Designing a minibinder for dynein light chain

The target is a dynein light chain from Basidiomycota, a group of fungi. Its binding site consists mainly of beta strands, with neighbouring loops and a little helix.

Target sequence: MSSEALNSPPATSALSSESSSNVRSLKPVIKNVDMSEDMQSETIEIAYDALEKFSVEKDMAGHVKRTMDQKFGPTWHAVVGQRYGSYVTHETKHFIYFYLGQMAFLLWRA

Starting 80-residue minibinder: QRLRDEGLEVEDVIITRVYEEEDGVRVYEAIAILEDGRRVPVEVPRFPGGIYTVFVYDENVSDRLFDKIFARAVEVVRQQ

The predicted pose of the binder on its target:
Amino acid sequence: MSSEALNSPPATSALSSESSSNVRSLKPVIKNVDMSEDMQSETIEIAYDALEKFSVEKDMAGHVKRTMDQKFGPTWHAVVGQRYGSYVTHETKHFIYFYLGQMAFLLWRA
Amino acid sequence: QRLRDEGLEVEDVIITRVYEEEDGVRVYEAIAILEDGRRVPVEVPRFPGGIYTVFVYDENVSDRLFDKIFARAVEVVRQQ
């Protein structure tokens, strides 16, 4: 069992206009991943959907988590924000850490 | 401003509120008190399996000070 800290870099507020439409033009930047490519694609699609539907980071996280639970079975956790740090153990399976614009998404299955 | 705070230390992280969310998530709201007296709001969701995230609500803290706040916040919440 090993642990690692994941920190998102500081973000400027320049991408706060992400609440506008057309978030799908943002290219995903995957920082770390432990899941199949098919699951990666589905997870990123759910993140795009969250960016389109919500403006509050906690609402995005809730949407992503619940959609992943429905689609892949419980229990997923999601953290969404422009700046946070995370301490994650390798007991987590199926995880991904990626950006859409300045928004960092960290998901894992407990 | 980030360069000016890189030598600052964190004096304490004080938990101000605890509440629970679904699926075993416990959220700690806290204040990081810096050695120069500044107070930085912090939120620490604790997930099952001993996984922590830390939000630091000050855009102007340097990466180095951020890392110090992060480490201290995790340590304080782990003691709960």

The binder's fourth strand pairs with the target's backbone at G85 and Y87, flanked by the binder's third strand and helix. All structures here are computer models, and all effects on binding are predicted from them rather than measured. Each mutant carries substitutions in the binder and is compared with the running best from which it is made, initially the starting design.

Is binding preserved in the F55I mutant? No, it is predicted to fall. F55, on the fourth strand, rests against target V79 and Y84, and with isoleucine no reliable pose emerges. The flat ring probably covers this patch better than a branched chain.

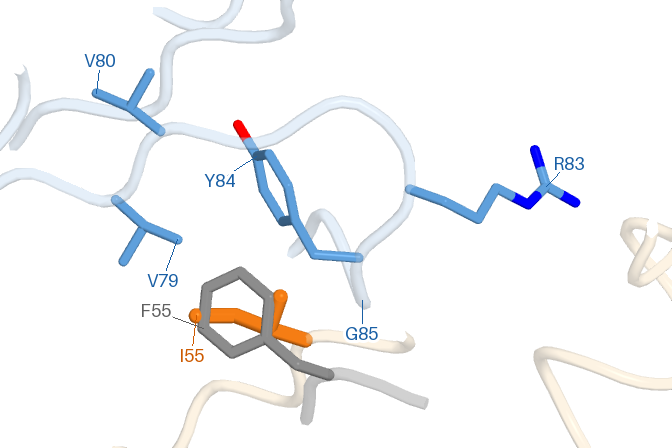
F55I near target V79 and Y84, with the old side chain gray, the new one orange and target residues blue. Each close-up shows one of several predicted models, with close polar atoms joined by dashes; the text follows the consensus of the predictions, so the two can differ.

Does I51L/S62T improve binding? No, a large regression is predicted. Binder I51, on the fourth strand, touches target V88 and W108, while binder loop residue S62 makes a backbone hydrogen bond to target R83. The mutant cannot be placed confidently, and neither substitution can be blamed alone.

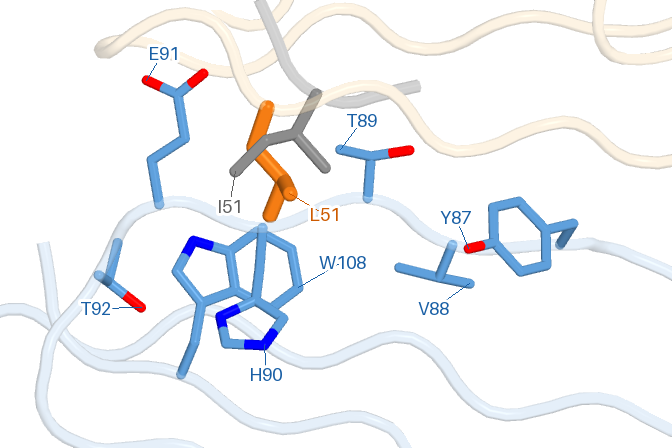
I51L near target V88, T92 and W108.

What would you expect V25I/I51F to do to binding? Probably weaken it greatly. V25, on the second strand, only grazes target H77, and the mutant's pose is uncertain. A ring at position 51 may crowd target V88 and W108, though its effect is not isolated.

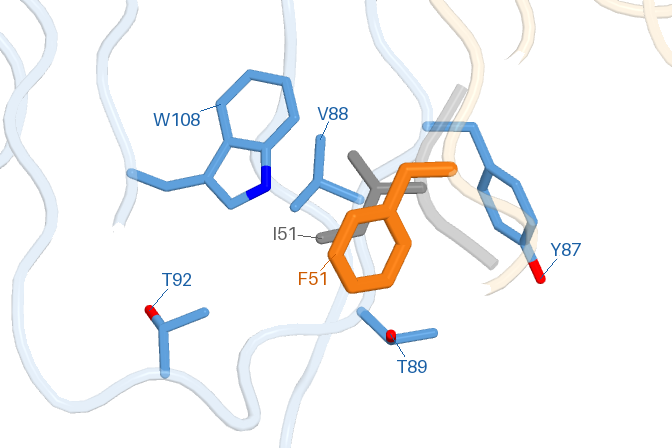
I51F near target V88 and W108.

Does binding survive T53Y? It is predicted to drop sharply. The small threonine on the fourth strand lies against target V79 and S86, whereas tyrosine yields no dependable pose. There is probably too little room for its ring.

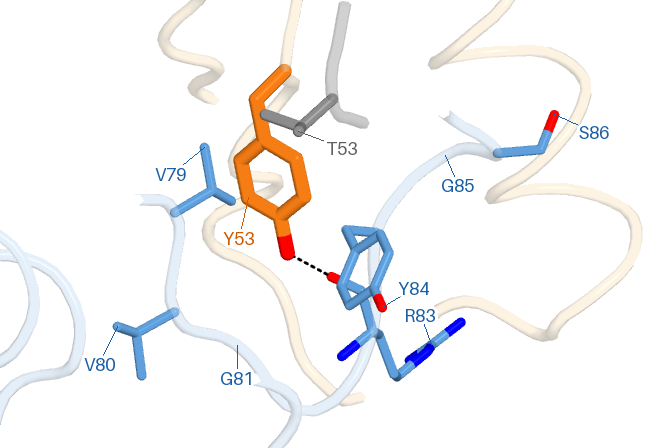
T53Y near target V79, Y84 and S86.

Is V54Y an improvement? No, it is a predicted regression. Both residues make the same backbone hydrogen bond from the fourth strand to target G85, so the contacts do not explain the loss. Valine's preference for strand geometry may matter.

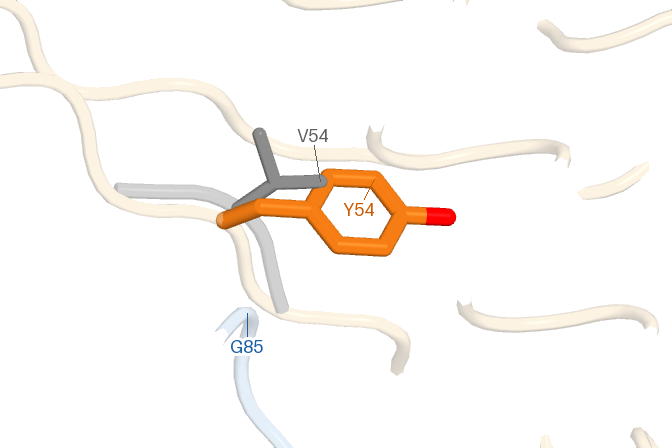
V54Y beside target G85.

What should T53V/D67N do to binding, if anything? It is expected to strengthen it. Position 53 keeps target V79 and trades target S86 for Y84. Replacing a hydroxyl with a methyl plausibly suits these hydrophobic neighbours without adding bulk. Helix position 67 has no lasting target contact before or after, but its contribution cannot be separated. Both substitutions enter the running best.

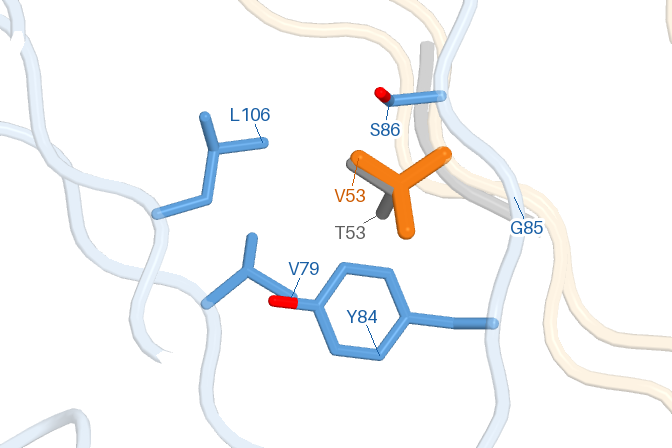
T53V near target V79, Y84 and S86.

Is binding preserved with P48N? No, predicted binding is reduced. The loop proline leans on target H77, while asparagine merely brushes target W108. The pose shifts: binder G49 gains a backbone hydrogen bond to target T92, but binder D23 loses its contacts, including a salt bridge to target K65. Proline's rigidity may hold this loop in place.

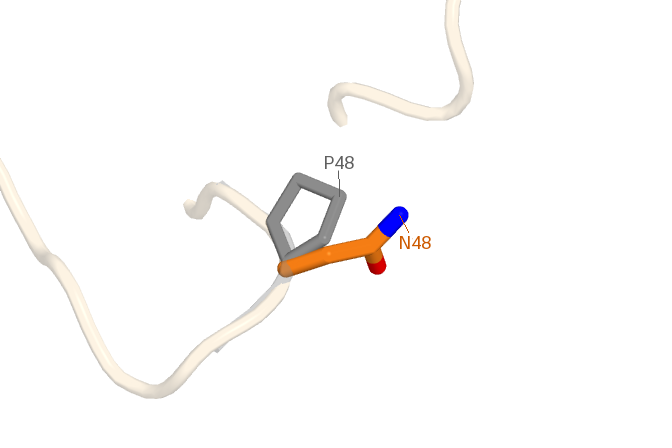
P48N, with the old binder laid onto the new pose.

Does E59Y make a better binder? No, the prediction is worse. The loop glutamate hardly reaches target R83, and tyrosine forms a backbone hydrogen bond to it. That added bond leaves the decline unexplained, although losing negative charge near an arginine could contribute.

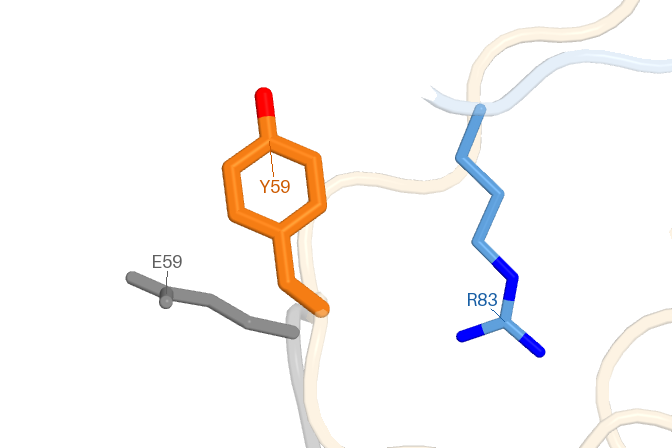
E59Y beside target R83.

How would you expect F47V to affect binding? It is predicted to weaken it severely. F47, on the third strand, spans target H77, V79 and W108, and the valine mutant finds no convincing pose. Valine is probably too short to cover this broad patch.

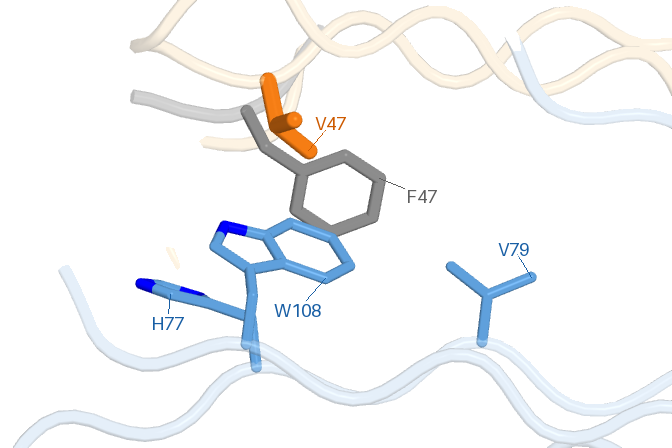
F47V near target H77, V79 and W108.

Is binding preserved in the I51V mutant? Preserved and improved, by prediction. In the running best, I51 meets target V88, T92 and W108. Valine keeps V88 and W108 but no longer presses on the polar T92, suggesting that a smaller branched side chain fits more comfortably. I51V is carried forward.

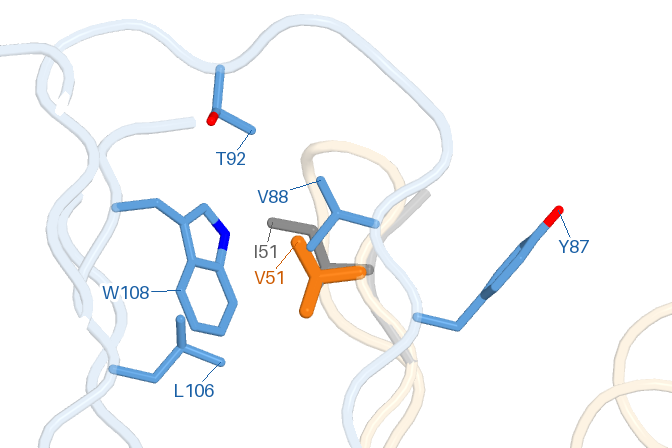
I51V near target V88, T92 and W108, with the old binder laid onto the new pose.

Does F66Y represent an improvement? No, it is a large predicted regression. Either ring on the helix lies against target R83, Y84 and G85, and tyrosine adds a hydrogen bond to the G85 backbone. Burying its hydroxyl may cost more than that bond returns.

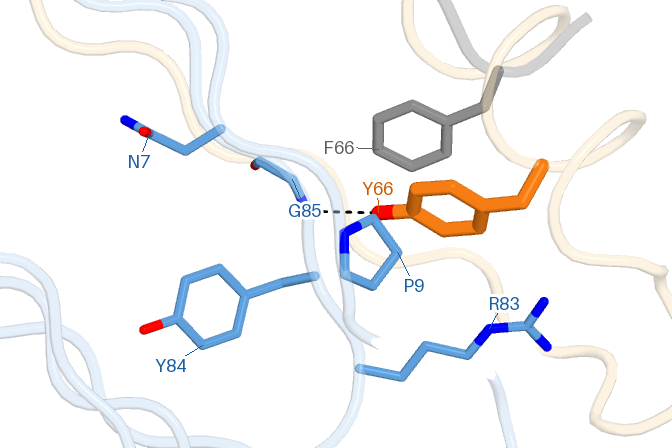
F66Y near target R83, Y84 and G85.

What, if anything, would you expect R2E to do to binding? Probably nothing. Loop residue R2 sits near the similarly charged target R83, while glutamate makes no persistent contact. Any repulsion relieved seems unimportant, and the running best keeps R2.

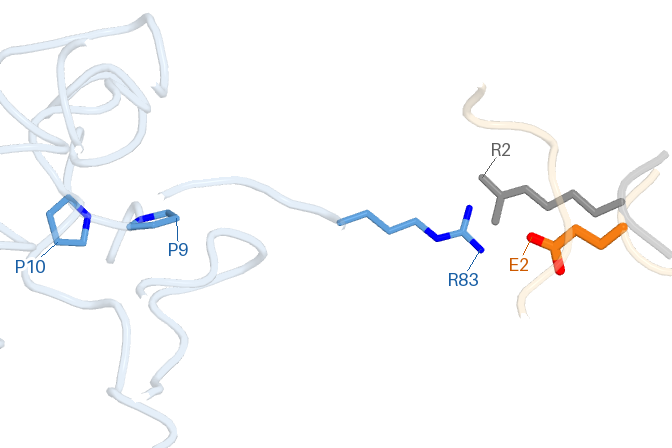
R2E near target P9, P10 and R83.

Does binding hold up with I33V? Yes, and it is predicted to improve. Neither residue at this second-strand position steadily touches the target. Elsewhere, binder G49 gains a backbone hydrogen bond to target T92, and binder E21 loses a salt bridge to target K58. The benefit may be indirect, through the binder's own packing. I33V joins the running best.

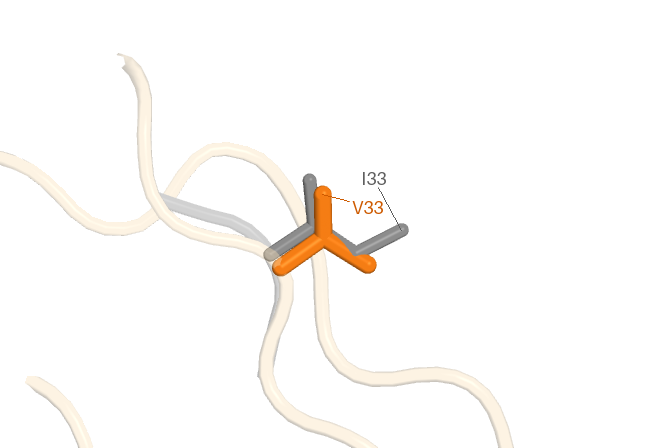
I33V in the binder, with no target residue close enough to draw.

Is V53L/F70V an improvement? No, predicted binding is far worse. L53 keeps target V79 and Y84 and adds S86, while helix position 70, which covers target G85, S86 and Y87 as phenylalanine, retains only G85. Binder F47 and P48 also leave target H77, and P48 loses its backbone hydrogen bond to target W108. Crowding at 53, lost coverage at 70, or both could be responsible.

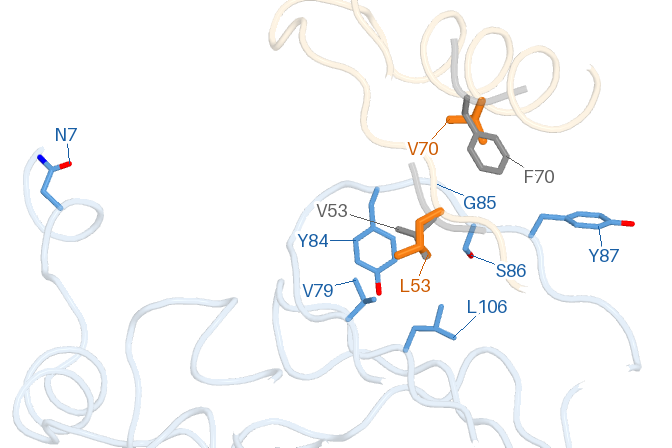
V53L/F70V near target V79, Y84, G85, S86 and Y87.

What would you predict for binding with V61I? Probably a weakening. This loop position keeps its backbone hydrogen bond to target R83, but binder P48 and G49 lose theirs to target W108 and T92, and binder D23 approaches the like-charged target D69. New salt bridges from binder E21 and E43 to target K58 apparently do not compensate.

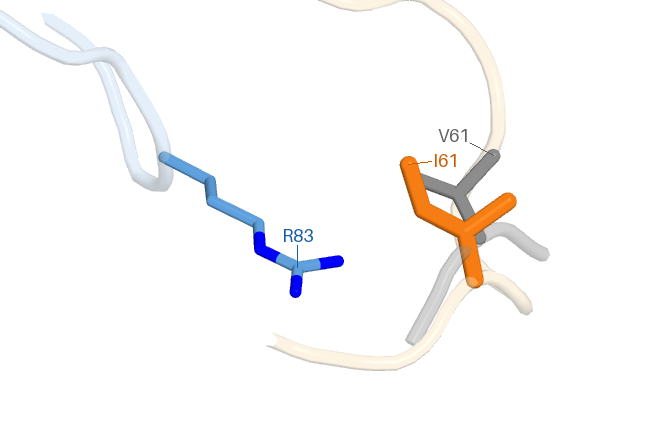
V61I beside target R83.

Is binding maintained with Y52I? No, it is reduced in the model. This fourth-strand position still pairs with the backbone of target Y87 and touches that residue, but binder V51 loses contact with target V88. The aromatic ring may help seat the strand.

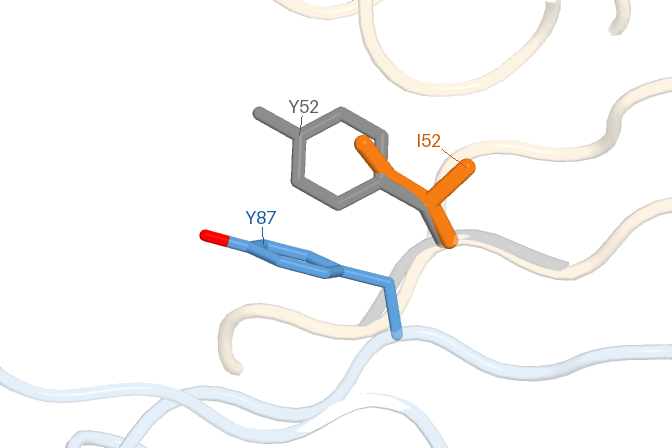
Y52I beside target Y87.

Does F70Y improve binding? No, a regression is predicted. Tyrosine stays on target G85 and S86 and hydrogen bonds to the S86 backbone, but gives up target Y87. Binder F66 also loses target G85, and binder G49 its bond to target T92. Accommodating the hydroxyl may pull the helix out of register.

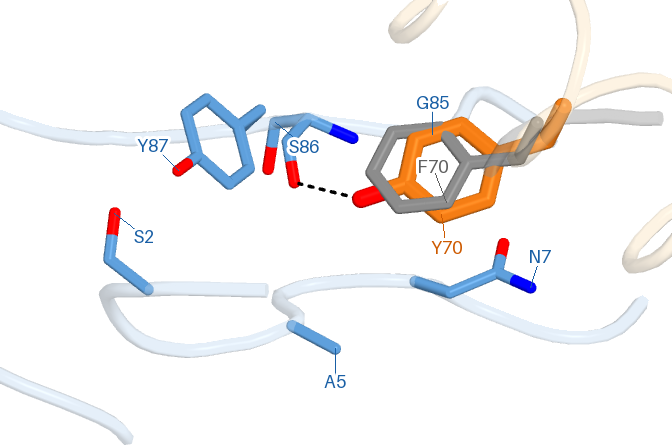
F70Y near target G85, S86 and Y87.

What would you expect V54Y to do to binding in the current running best? Probably weaken it greatly. The backbone bond to target G85 persists, tyrosine now also lies against G85, and binder E21 regains its salt bridge to target K58. These contacts do not explain the loss, but valine is preferred in both backgrounds.

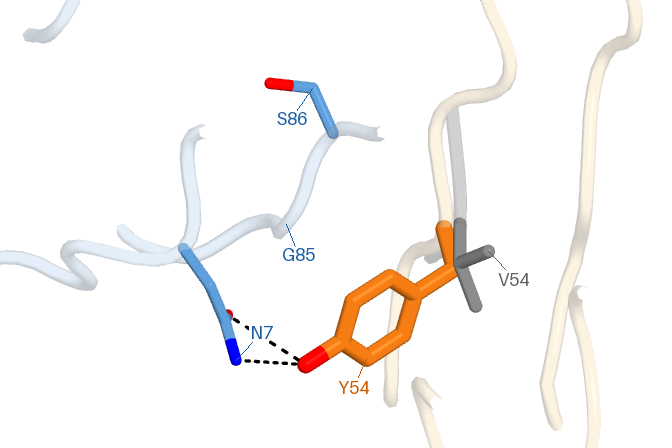
V54Y near target N7, G85 and S86.

The best design overall carries I33V/I51V/T53V/D67N. It is predicted to bind far better than the start, and its interface is modelled with confidence.

Final sequence: QRLRDEGLEVEDVIITRVYEEEDGVRVYEAIAVLEDGRRVPVEVPRFPGGVYVVFVYDENVSDRLFNKIFARAVEVVRQQ

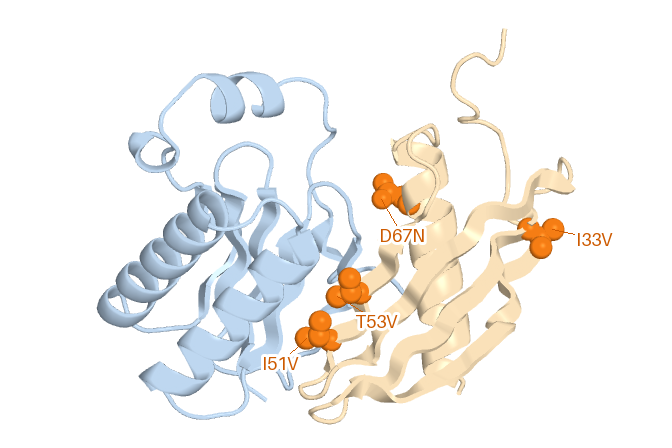
The final complex, with the target pale blue, the binder pale orange and side chains that differ from the start as orange spheres.

The predictions favor a binder strand whose G50, Y52 and V54 pair with the backbone of target T89, Y87 and G85. Along it, they favor compact valines at 51, against target V88 and W108, and at 53, against target V79 and Y84, although the gain from V53 is only seen together with N67. Tyrosine is preferred to isoleucine at 52, and valine to tyrosine at 54.

They also favor phenylalanines for broad coverage: binder F47 on target H77, V79 and W108, binder F55 on target V79 and Y84, and binder F66 and F70 along target R83 to Y87. Proline suits binder position 48. Around this core, binder D23 and D63 form salt bridges with target K65 and R83, though neither is varied.

The changes to avoid are extra bulk at binder positions 51, 53, 54 and 61, replacing interface rings with branched chains, adding hydroxyls at 66 or 70, and tyrosine at 59. On this target, an extra hydrogen bond or salt bridge does not by itself signal better predicted binding.